The target is a STAS domain-containing protein from Actinocrinis.

Target sequence: MSGSTRKDTLVLTTTNEPPGLSVSGVLDIPDVDAFSLALHEAATRVEGNVSVDLSGLRAACAEGLLAMVNAARRLASEDRQLIARSLSTPQRQLLKLAGWDRAPGLVVAE

Starting nanobody, numbered sequentially along the chain: DVQLVESGGGLVQPGGSLRLSCAASESLLSLLLIAWYRQGPGEQRELVAVIFIGGRPGYADSVKGRFTISRDNAKNMVYLLMSNLRPEDTAVYYCNRDDMEPWGQGTQVTVSS

This is the structural model for those sequences.
Amino acid sequence: MSGSTRKDTLVLTTTNEPPGLSVSGVLDIPDVDAFSLALHEAATRVEGNVSVDLSGLRAACAEGLLAMVNAARRLASEDRQLIARSLSTPQRQLLKLAGWDRAPGLVVAE
Amino acid sequence: DVQLVESGGGLVQPGGSLRLSCAASESLLSLLLIAWYRQGPGEQRELVAVIFIGGRPGYADSVKGRFTISRDNAKNMVYLLMSNLRPEDTAVYYCNRDDMEPWGQGTQVTVSS
């Protein structure tokens, strides 16, 4: 019990092919500001769409998912998209119940 | 970390009603939402309902129109009022902040004649 890994450190990695961000570990409330900044930096680095690979993301708070949705909305104002790849089943369910799956600029992909 | 404790489960006949409670150890105002999940025998845990900090609810299609989620910020409580219960609603029900560890022990709901 004590000393077991209940929560991994969030790791954010810039990607180039496709351009964007790779996310692993656990995205909890204290991490949301860092995640928001990384999304902004990824969007600033390129002029096209931003790909977010979530395959390494084991858990995410709703606040973190909302930060990604808001990044997608900002990209939509520039005719760009945030492509969220490999969202888990629980994360997809939350997006649907929250109505975020249809946010402008968000593409939920493999 | 916020600890969430479920209660209010029981045995009920089809068509009956039951109200589940979720007691939070800290202020609910620190969280964007609280959710109810359920897990039937041999099944994966599924999202049933959410309630946002501002009070807006969301429901899975399987329970829409039958279940009502609500919150009482002063008491740090979230409730799930379940109406017109069916045998397929039989499950252990959990409240959680958004599919994040730790999970509570849950509360058993059994719908049987």

Every structure and ranking here is a model's prediction, and none comes from an experiment.

The first design combines Phe52Ala, Arg56Trp and Arg97Asn, and ranks far worse than the starting nanobody, which remains the template. In the template, CDR2's Phe52 rests against target Ala98 and Trp100, and CDR3's Arg97 forms a salt bridge with target Asp28. The variant cannot be placed reliably, perhaps because it gives up both the ring and that charge.

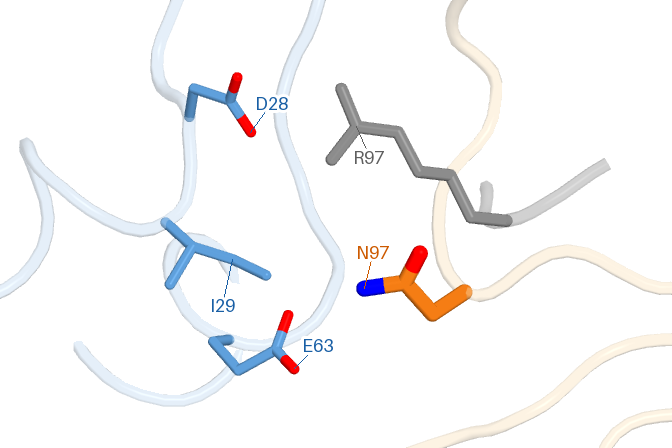
Arg97Asn beside target Asp28, Ile29 and Glu63, with the old side chain gray, the new one orange and target residues blue. Dashes in these pictures mark polar contacts in a single prediction; the text follows the consensus of the predictions, so the two can differ.

With Leu31Ser, Val50Ala and Phe52Leu, the design ranks worse. Ala50 only grazes target Leu97, which valine covered, and Leu52 keeps target Ala98 but loses Trp100. Leu31 had little contact to lose, so the smaller CDR2 side chains are the likelier cause, leaving a hydrophobic patch less well covered.

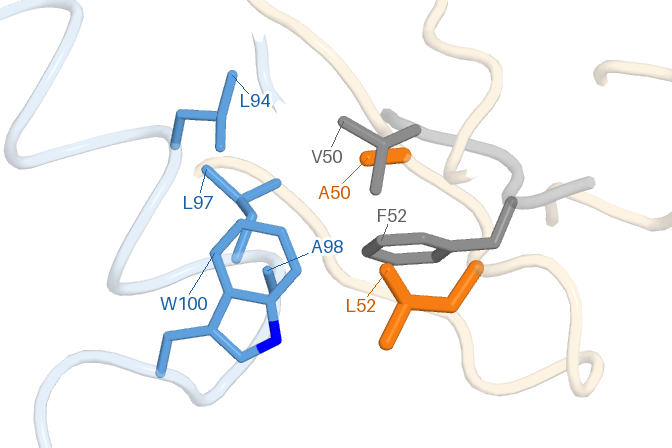
Phe52Leu and Val50Ala with target Leu94, Leu97, Ala98 and Trp100.

Leu33Phe, a single swap in CDR1, ranks far worse. The ring keeps leucine's contact with target Ala62 and also reaches target Leu94. The contacts do not explain the drop, though a rigid aromatic group may fit this spot poorly.

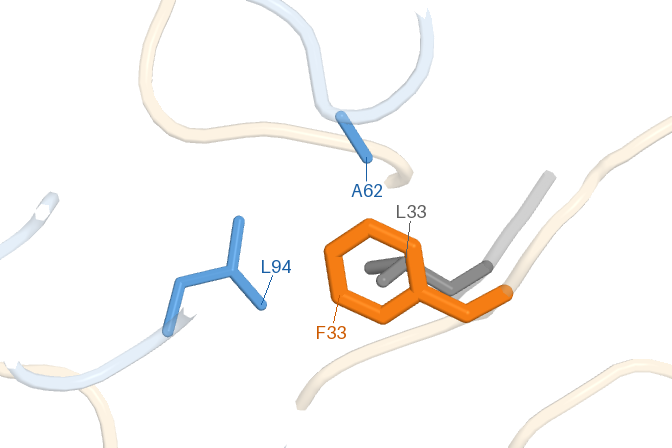
Leu33Phe with target Ala62 and Leu94.

Leu33Arg, Tyr59Leu and Asp98Ser together rank far worse, and the predicted docking becomes uncertain. In the template, Leu33 touches target Ala62 while Asp98 hydrogen-bonds to that residue's backbone. Putting a long, charged arginine against this nonpolar spot may be costly, but the swaps cannot be separated.

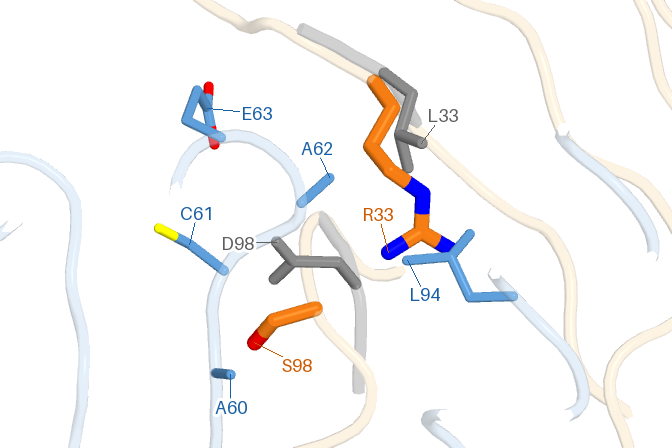
Asp98Ser and Leu33Arg, laid onto the earlier pose, near target Cys61, Ala62, Glu63 and Leu94.

The design carrying Phe52Tyr, Asp98Tyr and Asp99Asn ranks worse. Tyr52 gains a hydrogen bond to the backbone of target Ala98 but loses Trp100. Tyr98 trades target Cys61 and Ala62 for Pro90 and Leu94, while Asn99 loosens its hold on target Pro90. The new contacts apparently do not make up for the old.

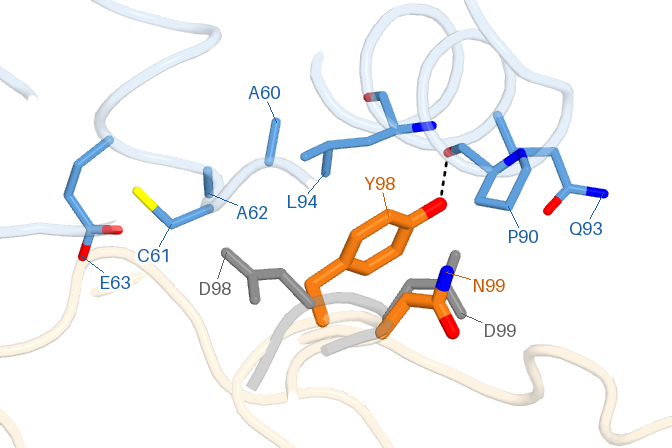
Asp98Tyr and Asp99Asn near target Cys61, Ala62, Pro90 and Leu94.

Val50Leu alone ranks better and becomes the template. Valine meets only target Leu97, whereas the longer leucine also reaches target Ala98. Fuller coverage of this nonpolar helix surface probably accounts for the gain.

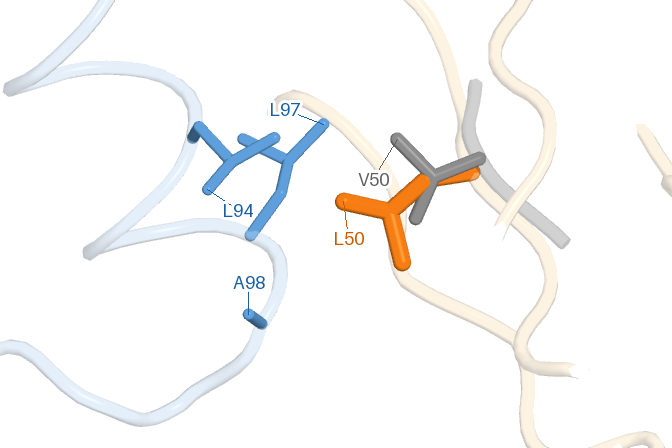
Val50Leu with target Leu94, Leu97 and Ala98.

Adding Leu32Ile, Tyr59Gly and Asp98Glu gives a design that ranks far worse, with no dependable binding mode. The template's Leu32 nestles among target Ala62, Glu63, Leu66 and Trp100, and its backbone hydrogen-bonds to Glu63. Isoleucine's shape might disturb that fit, but the flexible glycine or a glutamate near target Glu63 could equally be responsible.

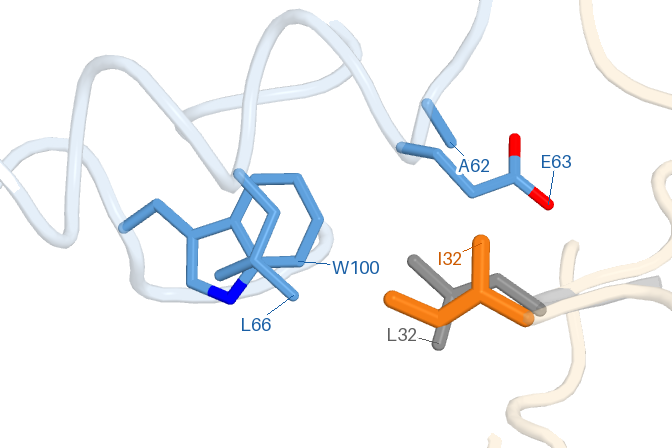
Leu32Ile with target Ala62, Glu63, Leu66 and Trp100.

Arg56Trp, Tyr59Ile and Asp98Leu rank worse as a set. Trp56 replaces a hydrogen bond to the backbone of target Ala98 with nonpolar contact, and Leu98 does likewise at target Ala62. Leu98 also reaches target Leu94 while the binder's Leu33 and Leu47 lose it, suggesting that added bulk displaces its neighbors.

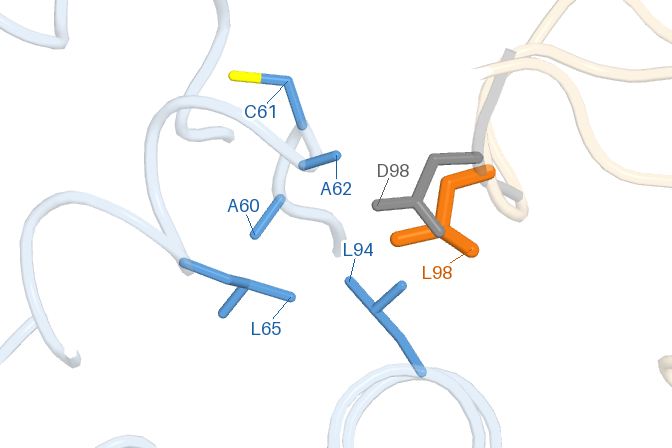
Asp98Leu near target Cys61, Ala62, Leu65 and Leu94.

When Leu32Ile joins Leu33Pro and Arg97Tyr, the design ranks far worse. Its placement is too uncertain for new contacts to be read. Proline may distort CDR1 where it meets target Ala62, and tyrosine cannot reproduce the salt bridge to target Asp28.

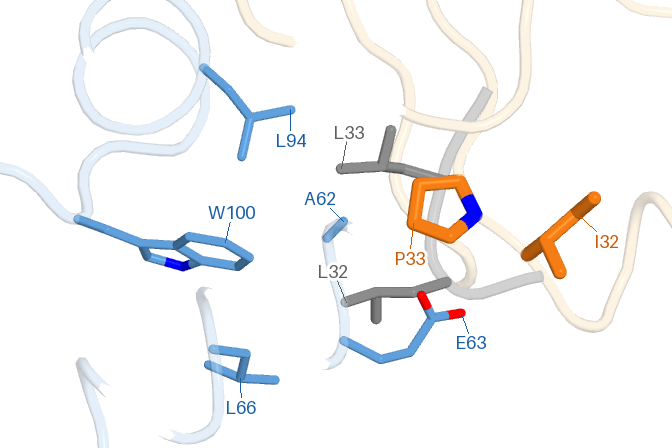
Leu32Ile and Leu33Pro, laid onto the earlier pose, with target Ala62, Glu63, Leu66, Leu94 and Trp100.

A design with Leu33Val, Asp98Met and Met100Ile ranks worse. The shorter Val33 loses target Leu94, and Met98 takes up that contact while giving up the hydrogen bond to target Ala62. Ile100 exchanges target Ala59 for Cys61. The binder's Asp61 also loses its salt bridge to target Lys96, so no single cause stands out.

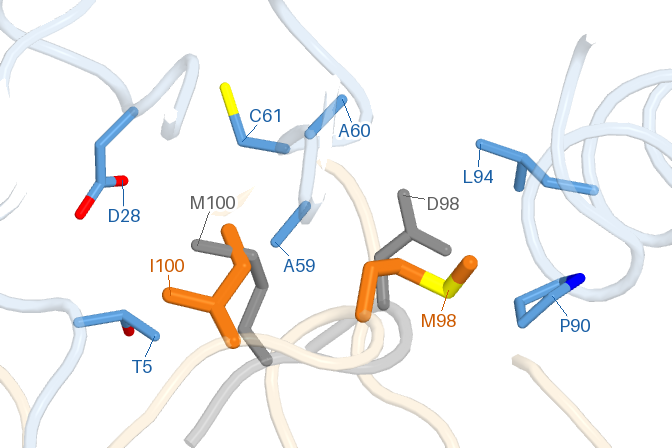
Met100Ile and Asp98Met near target Asp28, Ala59, Ala60, Cys61 and Leu94.

Ser30Ala, Leu31Val and Phe52His produce a design that ranks far worse. Positions 30 and 31 only brush target Glu63, before and after. His52 fails here to hold target Ala98 and Trp100, and the binder's Leu47 and Leu50 lose contacts too. That side of the interface seems to loosen, though which swap causes it is unclear.

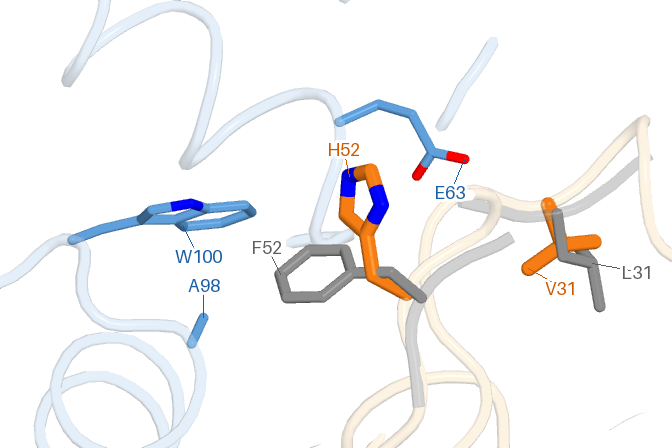
Phe52His and Leu31Val with target Glu63, Ala98 and Trp100.

Leu31Ile, Leu33Tyr and Gly58Ala also rank far worse, leaving the complex poorly defined. Positions 31 and 58 are peripheral in the template, whereas Leu33 sits against target Ala62 and Leu94. Given the phenylalanine result, the aromatic ring at 33 is the main suspect.

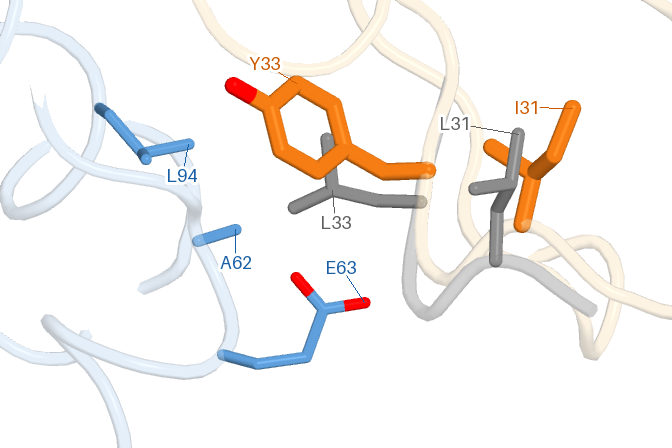
Leu33Tyr and Leu31Ile with target Ala62, Glu63 and Leu94.

Next come Leu32Val, Leu50Val and Asp98Gly, which rank better and form the new template, undoing the earlier swap at 50. Val32 keeps target Ala62 and Glu63 but lets go of Leu66 and Trp100, and the binder's Leu33 picks up Trp100. Gly98 has little contact itself, yet its neighbors Arg97 and Asp99 gain backbone hydrogen bonds to target Ala62 and Ala60, respectively. Glycine may let CDR3 lie closer, although this design does not isolate its effect.

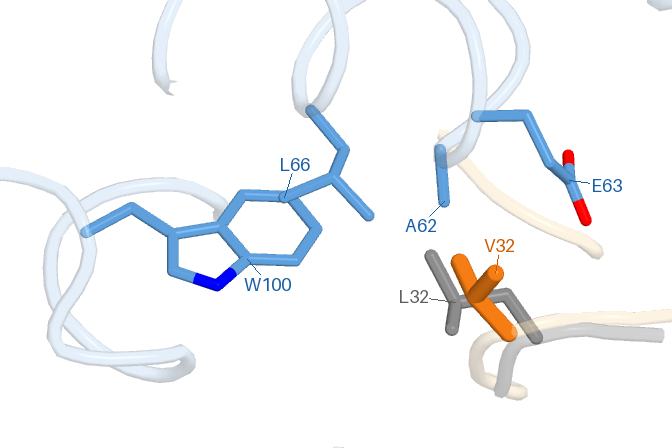
Leu32Val with target Ala62, Glu63, Leu66 and Trp100.

With Val50Thr, Arg97Gly and Asp99Gly, the ranking is far worse. Thr50 still meets target Leu97, but CDR3 loses its salt bridge to target Asp28 and its hydrogen bonds to target Ala60, Ala62 and Gln91. A run of glycines probably leaves the loop too floppy to hold its place.

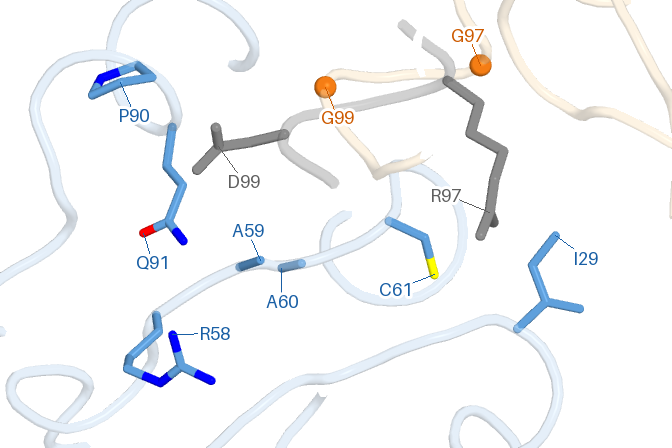
Asp99Gly and Arg97Gly near target Ala60, Cys61, Pro90 and Gln91.

Arg56Met, Arg97Lys and Asp99Ala leave the ranking about level, and the template stays. Lys97 preserves the salt bridge to target Asp28, and both CDR3 positions keep their backbone hydrogen bonds. Met56 loses target Ala98 and Ala99 loses target Gln91, at little apparent cost. The positive charge and backbone pairing seem to matter more.

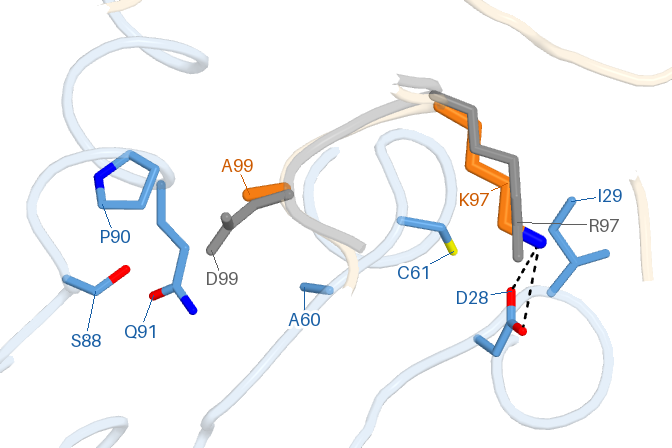
Asp99Ala and Arg97Lys near target Asp28, Ala60, Pro90 and Gln91.

The combination of Val32Leu, Asp99Glu and Glu101Tyr ranks worse, and the binder shifts on the target. Leu32 regains target Leu66 but loses the backbone hydrogen bond to Glu63, and Glu99 no longer pairs with target Ala60. Tyr101 gives up a salt bridge with target Arg58 and hydrogen-bonds to Asp28, possibly competing with the binder's Arg97, whose salt bridge disappears.

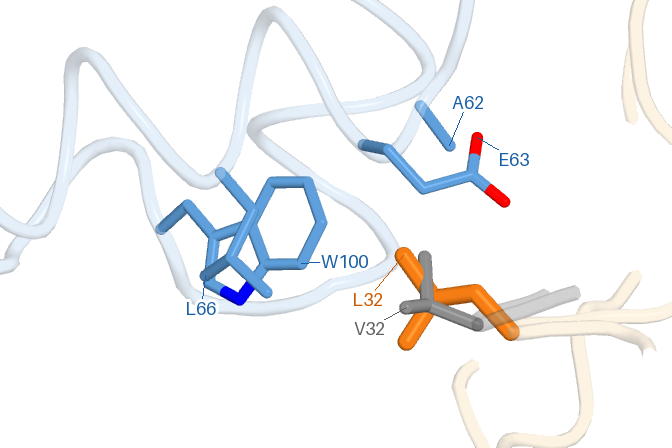
Val32Leu with target Ala62, Glu63, Leu66 and Trp100.

Leu33Val, Val50Ile and Asp99Tyr yield a design that ranks worse. Ile50 adds target Leu94, but Val33 loses target Leu94 and Trp100 and takes over Val32's backbone bond to target Glu63. Tyr99 keeps target Pro90 while losing the hydrogen bonds to Ala60 and Gln91. Both CDR1 and CDR3 appear less well seated.

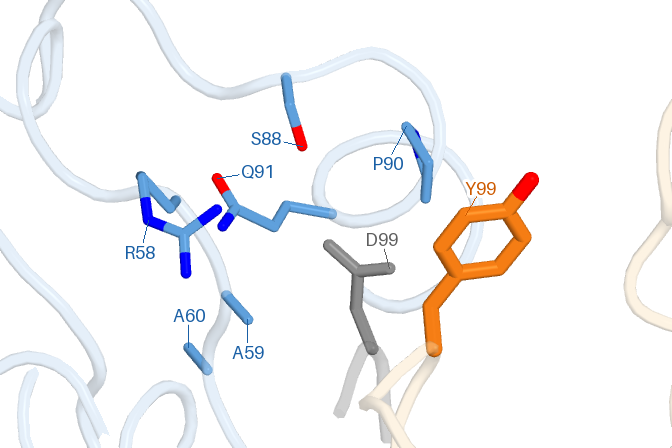
Asp99Tyr near target Ala59, Ala60, Pro90 and Gln91.

Phe52His, Pro57Thr and Glu101Ile rank better, and this design becomes the template. His52 now holds target Ala98 and Trp100 and adds a hydrogen bond to the Ala98 backbone, so its earlier loss of contact likely depended on its surroundings. Ile101 trades the salt bridge with target Arg58 for nonpolar contact with Val26, keeping Ala59. Thr57, like proline, stays clear of the target. The gain belongs to the swaps as a group.

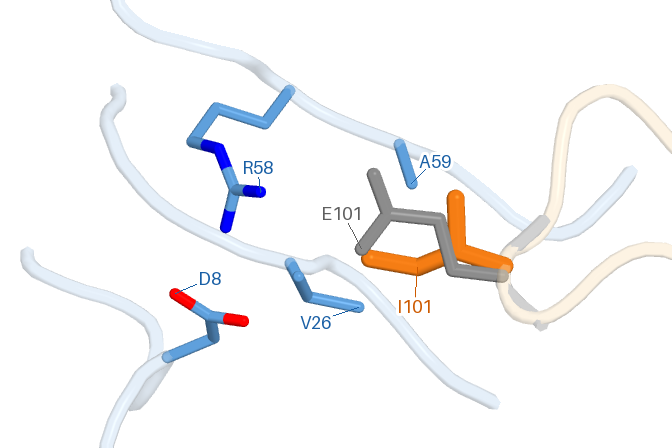
Glu101Ile with target Asp8, Val26, Arg58 and Ala59.

This last design is the best overall, ranking far better than the start with a confidently predicted interface. It carries Leu32Val, Phe52His, Pro57Thr, Asp98Gly and Glu101Ile.

Final sequence: DVQLVESGGGLVQPGGSLRLSCAASESLLSLVLIAWYRQGPGEQRELVAVIHIGGRTGYADSVKGRFTISRDNAKNMVYLLMSNLRPEDTAVYYCNRGDMIPWGQGTQVTVSS

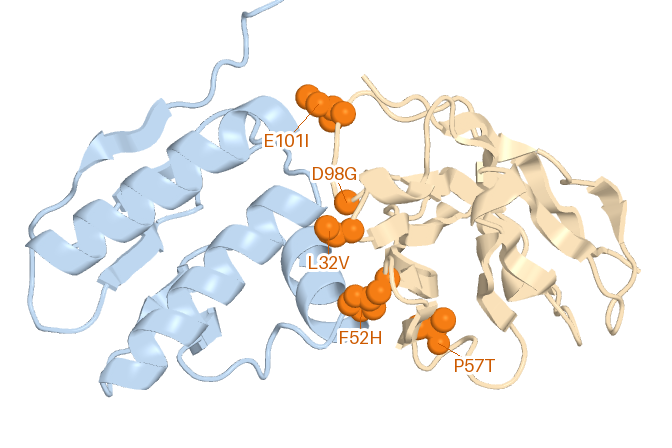
The final complex, with the target pale blue, the binder pale orange and side chains that differ from the start as orange spheres.

The predictions favor a binder that covers the target's helices with moderately sized nonpolar side chains. Valine or leucine at 32 sits by target Ala62, Glu63 and Leu66, and leucine at 33 meets target Ala62, Ala98 and Trp100. Framework Leu47 and a valine or leucine at 50 cover target Leu97. Position 52 suits a ring that reaches target Ala98 and Trp100: phenylalanine or, in the final context, histidine.

In CDR3, they favor arginine or lysine at 97 opposite target Asp28, glycine at 98, and aspartate or alanine at 99, an arrangement that pairs the loop's backbone with target Ala60 and Ala62. Met100 and Ile101 supply nonpolar cover around target Val26 and Ala59.

The changes to avoid are replacing Leu33, especially with an aromatic, removing the positive charge at 97, and adding bulk at 98 or 99. Apart from Leu33Phe, these warnings rest on combined swaps and are less certain.